# Minibinder substitutions against a Rhodospirillales lysozyme

The target was lysozyme from Rhodospirillales.

Target sequence: MSITTLRAELVRDEGLRLKPYRCTAGKLTIGIGRNIEDRGISEATALQMLDEDIAGLSAELDRAIPWWRNLSDARQRALINMAMMGVPRLLGFRRMLAALQAGDYAAAAAESLASKWADQTDGIEDGRPGARSTRVADMIRKG

Starting binder sequence: MNYRKMTVEEVAEHLFDNEPGSRSDAEEQAKDILSMLAAGKTVEDLYAYLDGWNIYPNDAVKAAIAES

Predicted starting complex, target first:
Amino acid sequence: MSITTLRAELVRDEGLRLKPYRCTAGKLTIGIGRNIEDRGISEATALQMLDEDIAGLSAELDRAIPWWRNLSDARQRALINMAMMGVPRLLGFRRMLAALQAGDYAAAAAESLASKWADQTDGIEDGRPGARSTRVADMIRKG
Amino acid sequence: MNYRKMTVEEVAEHLFDNEPGSRSDAEEQAKDILSMLAAGKTVEDLYAYLDGWNIYPNDAVKAAIAES
């Protein structure tokens, strides 16, 4: 069976939709006729999506925080982890970013934890940082 | 809600609850906003100030600015 031919035929017949839609049977669908409501996605597909997201976030940081690649590997990973909230929202952390740029990593870690983001990462808004925000702050602090 | 009738701490808490950043970012914003209001700055001036923080305010902050 020719996979190349079949792929072209299915893209033509199913269409390519990069945004979610409901098919005629009312199922949440995306891509080339993928019923994601019933089938979901595979782990391999999820990791490919994550790779694309990391690359996109990294490109956004290159534009918005051009010095970020001068940070240690752990601190770069901490920024990407925070950037999952969206780079525009990360940019609102002015005091954290200033501290990072100045090499004041204790202050940067403290600023990251004194935030609504840190409180929200465990789904419990009790004024205490969740496990994710604590690990990210440790990455910032320790490098 | 009217920021002119609030303390720095109260304005900071409102910004912290509604906009991104740390508590110290919100405290700086609150001080600056109250100073701008005392100086007679316009709604447009306040939005330009927040744009400098990469903040496009939500409805709660917009309503507070409009009342102030």

All structures and binding changes described here were computed, not measured.

## 1. Glu28→Met

Glu28→Met probably left the binder holding the target less tightly. Glu28, in the binder's second helix, had formed a salt bridge with the target's Arg95, which the uncharged methionine only grazed. Losing the charge pair likely explained the decline, and the starting design remained the incumbent, or best so far.

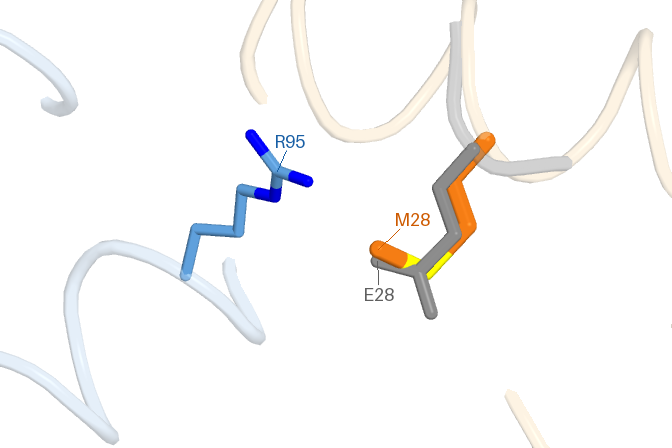
Glu28→Met beside target Arg95, with the old side chain in gray, the new one in orange and target residues in blue. Only one of the repeated predictions is pictured each time, with dashes for its possible hydrogen bonds; some don't hold up in repeat predictions, and the text doesn't count them.

## 2. Gln29→Arg

For Gln29→Arg, predicted binding went up. Gln29, also in the second helix, had no steady target contact, whereas the longer arginine just reached the target's Gly92. So light a contact did not clearly explain the gain. This mutant became the incumbent.

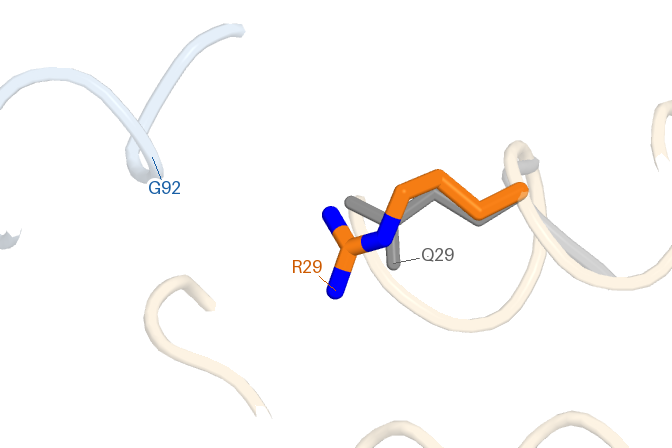
Gln29→Arg near target Gly92.

## 3. Glu28→Ile and Ile55→Trp

Glu28→Ile with Ile55→Trp was classed as a probably weaker binder. Ile28 lay against the target's Arg95 but could not reproduce the salt bridge. Binder loop position 55 made no steady contact before or after. As with methionine, the missing charge was the likelier cause, and the incumbent stood.

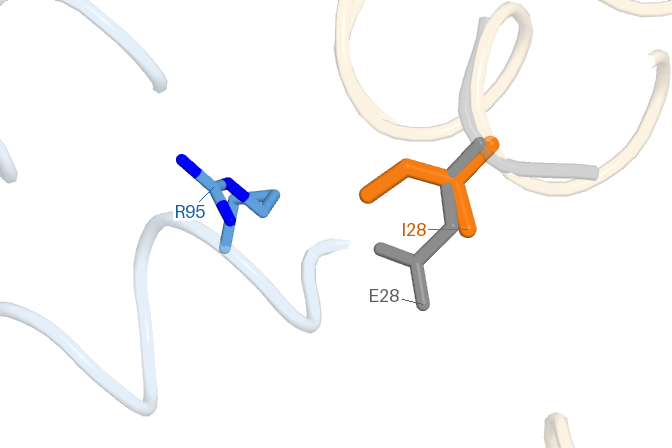
Glu28→Ile beside target Arg95.

## 4. Trp53→Phe

In a word, the prediction for Trp53→Phe was worse. Both rings at this binder loop position rested against the target's Arg94, and the binder's Arg29 gained a hydrogen bond to the backbone of target Gly92. The contacts did not explain the decline, although phenylalanine offers less surface. Trp53 was retained.

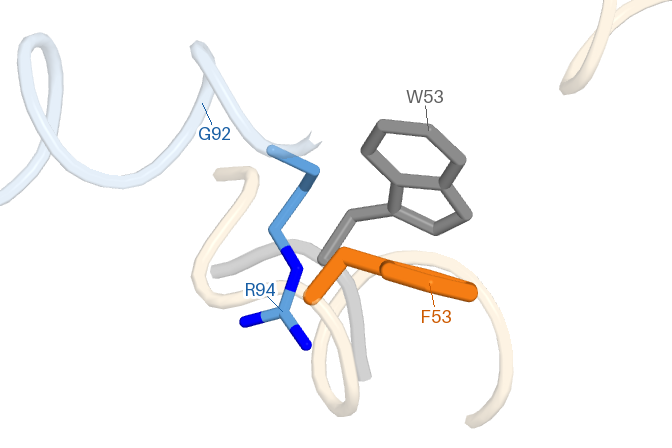
Trp53→Phe with target Gly92 and Arg94.

## 5. Arg23→His, Ser24→Thr and Gly52→Ala

Predicted affinity after Arg23→His, Ser24→Thr and Gly52→Ala was sharply reduced. In the second helix, His23 preserved the backbone-to-backbone hydrogen bond with the target's Ala114. Thr24 packed against target Arg95 and Glu111 but lacked serine's hydrogen bond to Glu111. In the third helix, Ala52 lost glycine's backbone hydrogen bond to target Arg94. Either loss could have contributed, and the mutant was discarded.

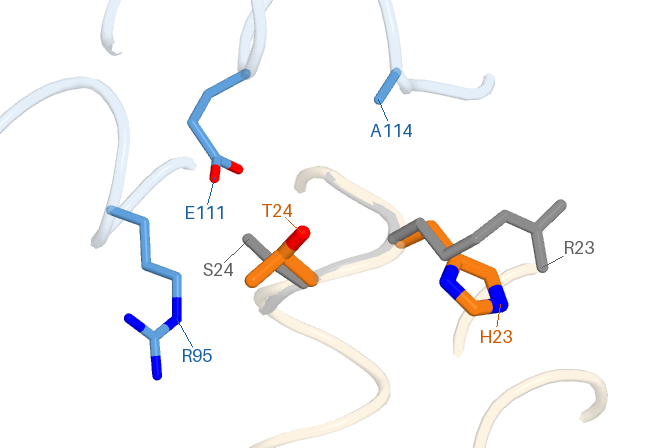
Ser24→Thr and Arg23→His with target Arg95, Glu111 and Ala114.

## 6. Asn54→Asp and Asn58→Ser

Together, Asn54→Asp and Asn58→Ser probably loosened the binder's hold. Both lay in a binder loop, where position 54 packed against the target's Leu91 with either side chain and position 58 made no steady contact. The binder's Arg29 gained a hydrogen bond to the backbone of target Gly92. These contacts left the decline unexplained, and neither substitution was kept.

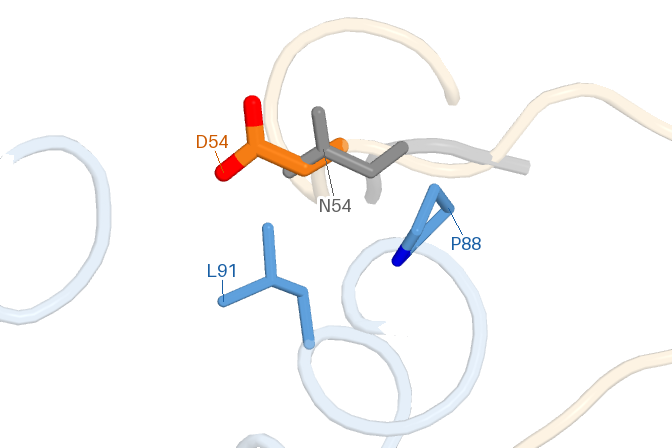
Asn54→Asp with target Pro88 and Leu91.

## 7. Ser22→Ala and Glu28→Asp

The prediction for Ser22→Ala with Glu28→Asp was a rise in binding. In the loop before the second helix, Ala22 gave up serine's hydrogen bond to the target's Glu111 and packed against target Phe93. Asp28 maintained the salt bridge to target Arg95 with a shorter side chain.

Elsewhere, the binder's Gly21 gained a backbone hydrogen bond with target Lys116, while Asp17 lost its salt bridge to that lysine. Binder Trp53 reached target Gly92, and Asn54 shifted from target Leu91 to Pro88. Neither substitution could be credited alone, and both entered the incumbent.

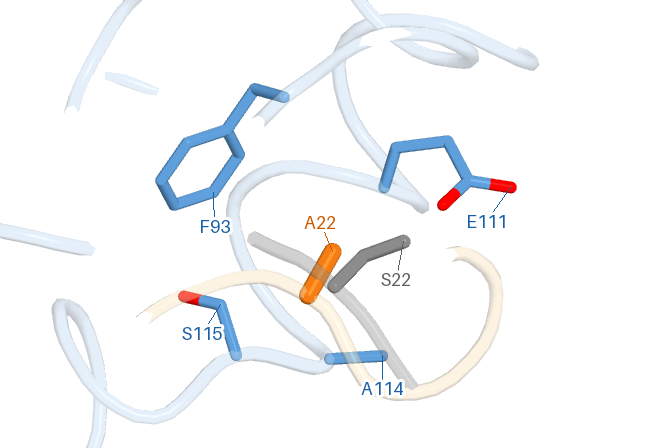
Ser22→Ala with target Phe93, Glu111, Ala114 and Ser115.

## 8. Ala22→Ser and Ile55→Trp

Ala22→Ser with Ile55→Trp registered as a probably neutral change. Ser22 recovered its hydrogen bond to the target's Glu111, and Trp55 packed against target Pro88 and Gly92, where isoleucine had made no steady contact. The salt bridge from binder Asp17 to target Lys116 returned, but binder Gly21 lost its hydrogen bond and Trp53 its packing. Gains and losses may have cancelled, and the incumbent stayed.

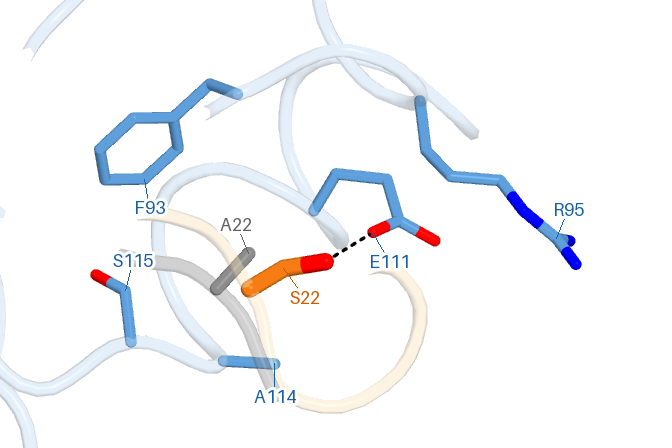
Ala22→Ser with target Phe93, Arg95, Glu111, Ala114 and Ser115.

## 9. Ala22→Glu, Ser24→Glu and Asp25→Val

Ala22→Glu, Ser24→Glu and Asp25→Val were, in short, predicted to be far worse. The mutant could not be placed reliably on the target and was dropped. Both new glutamates would have approached the target's Glu111, plausibly causing repulsion. Valine also removed the carboxylate of Asp25, a second-helix residue that had hydrogen-bonded to the backbone of target Arg94 and Arg95.

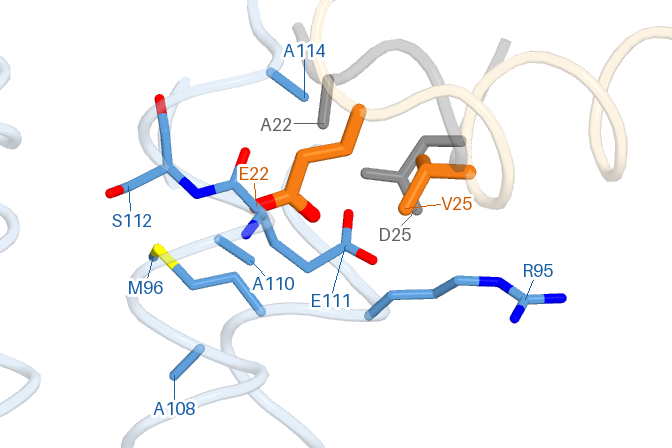
Asp25→Val and Ala22→Glu laid onto the incumbent's pose, near target Arg95, Glu111 and Ala114.

## 10. Phe16→Leu, Ala22→Gly and Ser24→Leu

Computed affinity after Phe16→Leu, Ala22→Gly and Ser24→Leu fell steeply. Phe16, in the first helix, had packed against the target's Ser115 and Lys116, which leucine merely brushed. Gly22 likewise kept only a faint contact with target Phe93. Leu24 lay against target Arg95 and Glu111, hydrogen-bonding to the latter through its own backbone. Thinner packing and the missing hydroxyl may have outweighed the new contacts, and the incumbent remained.

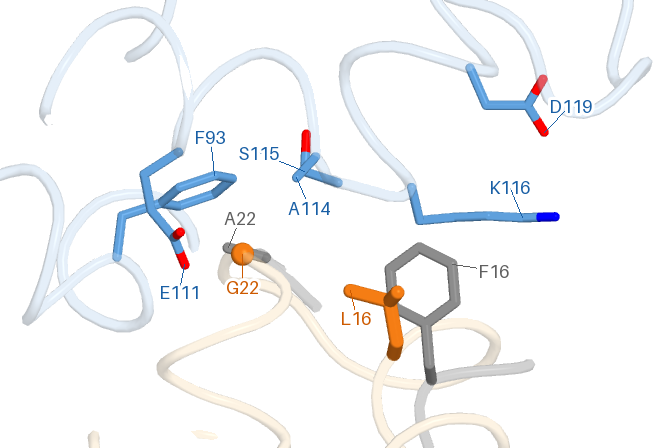
Phe16→Leu and Ala22→Gly with target Phe93, Glu111, Ala114, Ser115 and Lys116.

## 11. Phe16→Ile, Asp17→Pro and Ser24→Gln

Phe16→Ile, Asp17→Pro and Ser24→Gln probably left the binder much more weakly attached. No dependable binding mode emerged, and the mutant was rejected. Isoleucine removed the ring beside the target's Ser115 and Lys116, proline may have distorted the first helix, and glutamine may have been too long for serine's place beside target Glu111.

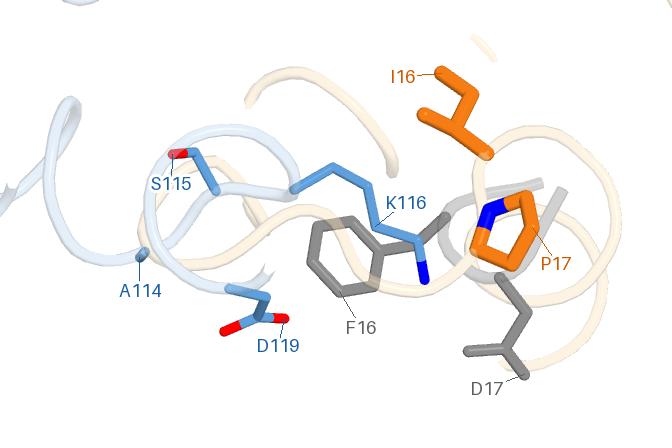
Phe16→Ile and Asp17→Pro laid onto the incumbent's pose, near target Ala114, Ser115, Lys116 and Asp119.

## 12. Ala22→Ser, Asn54→Asp and Ile55→Trp

With Ala22→Ser, Asn54→Asp and Ile55→Trp, predicted binding rose. Ser22 again hydrogen-bonded to the target's Glu111, Trp55 covered target Pro88 and Gly92, and binder Asp17 paired with target Lys116. Asp54 packed against target Leu91, whereas asparagine had packed against Pro88 and hydrogen-bonded to its backbone. Binder Gly21 and Gly52 lost their backbone hydrogen bonds.

This mutant differed from mutant 8 only by Asp54, which therefore appeared helpful here, although the contacts did not show why. Its presence in the weaker mutant 6 suggested that context mattered. All three substitutions were carried into the new incumbent.

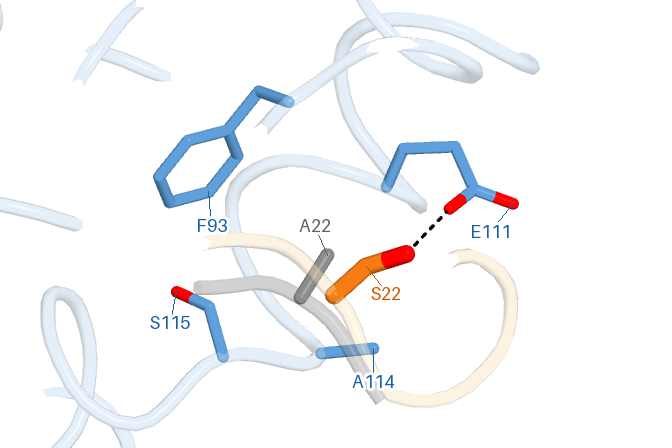
Ala22→Ser with target Phe93, Glu111, Ala114 and Ser115.

## 13. Asn18→Pro, Ser22→Asp and Ser24→Glu

Asn18→Pro, Ser22→Asp and Ser24→Glu ranked as a probably much weaker binder. The modelled position on the target was uncertain. Both serines had hydrogen-bonded to the target's Glu111, which acidic replacements would be expected to repel. Asn18 had no steady contact, but proline there may have disturbed the first helix. The incumbent was kept.

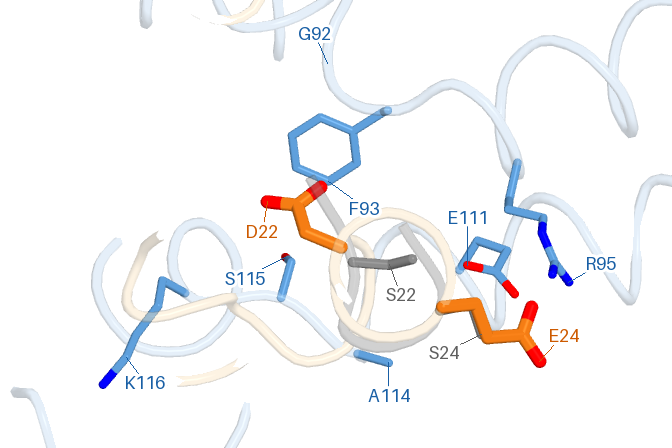
Ser22→Asp and Ser24→Glu laid onto the incumbent's pose, near target Phe93, Arg95, Glu111 and Ala114.

## 14. Phe16→Tyr, Asp25→Tyr and Asp28→Val

The forecast for Phe16→Tyr, Asp25→Tyr and Asp28→Val was, simply, much worse. No credible complex was obtained, and the mutant was set aside. The substitutions removed the carboxylates that had engaged the backbone of target Arg94 and Arg95 and the side chain of Arg95. They also added a hydroxyl to the ring beside target Ala114, Ser115 and Lys116. Their separate effects were unresolved.

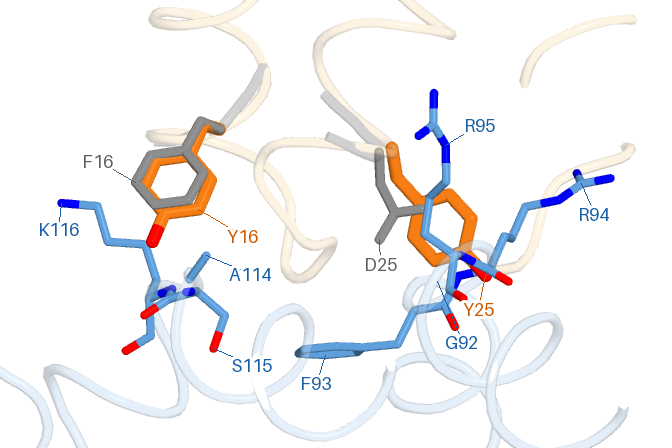
Asp25→Tyr and Phe16→Tyr laid onto the incumbent's pose, near target Phe93, Arg94, Arg95, Ala114 and Lys116.

## 15. Ser24→Tyr and Asp25→Leu

Expected affinity after Ser24→Tyr and Asp25→Leu was greatly reduced. Again the binder had no reliable placement, and the incumbent stood. Leucine removed a like charge near the target's Glu111, but its side chain could not hydrogen-bond to the target backbone. Tyrosine may have crowded the space that Ser24 occupied between target Arg95 and Glu111.

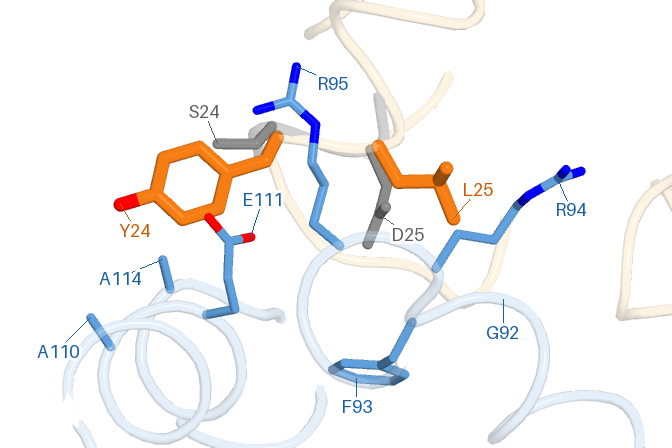
Asp25→Leu and Ser24→Tyr laid onto the incumbent's pose, near target Phe93, Arg94, Arg95 and Glu111.

## 16. Trp55→Glu

Trp55→Glu probably made the binder grip the target far less tightly. The indole had packed against the target's Pro88 and Gly92, whereas glutamate only skimmed Pro88. Binder Gly52 and Trp53 regained contacts with target Arg94, evidently without compensating. The charged side chain seemed poorly suited to this nonpolar patch, and Trp55 was retained.

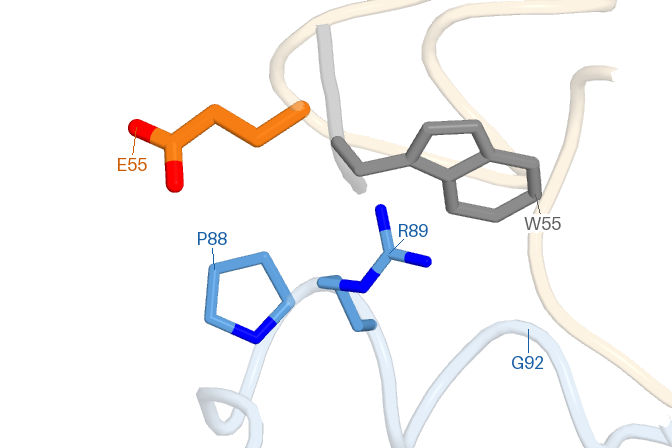
Trp55→Glu with target Pro88, Arg89 and Gly92.

## Final design and target preferences

Mutant 12 was the best overall, with a confidently modelled interface and far better predicted binding than the start. Its net substitutions were Glu28→Asp, Gln29→Arg, Asn54→Asp and Ile55→Trp.

Final binder sequence: MNYRKMTVEEVAEHLFDNEPGSRSDAEDRAKDILSMLAAGKTVEDLYAYLDGWDWYPNDAVKAAIAES

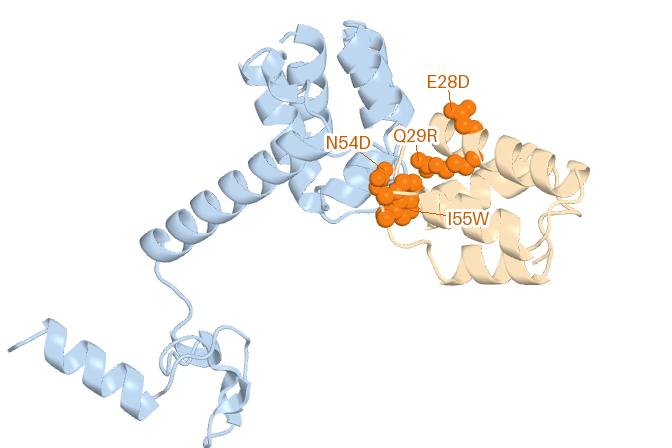
The final complex, with the target in pale blue, the binder in pale orange and side chains that differ from the start as orange spheres.

The predictions favored an acidic residue at binder position 28 to pair with target Arg95, and arginine at 29, which ultimately hydrogen-bonded to the backbone of target Gly92. In the binder's loop they preferred tryptophan to phenylalanine at 53 and, in the final context, Asp54 against target Leu91 beside Trp55 over Pro88 and Gly92.

They also favored keeping Phe16 against the target's Ala114 to Lys116, a small serine or alanine at 22, Ser24 facing target Glu111, and Asp25 bonded to the backbone of target Arg94 and Arg95. Every mutant altered at 16, 24 or 25 fared far worse, although none of those positions was changed alone.

On the same computed evidence, the features to avoid were added acids or bulk near target Glu111, hydrophobic replacements for the binder's acids at 25 and 28, proline in its first helix, and glutamate at 55.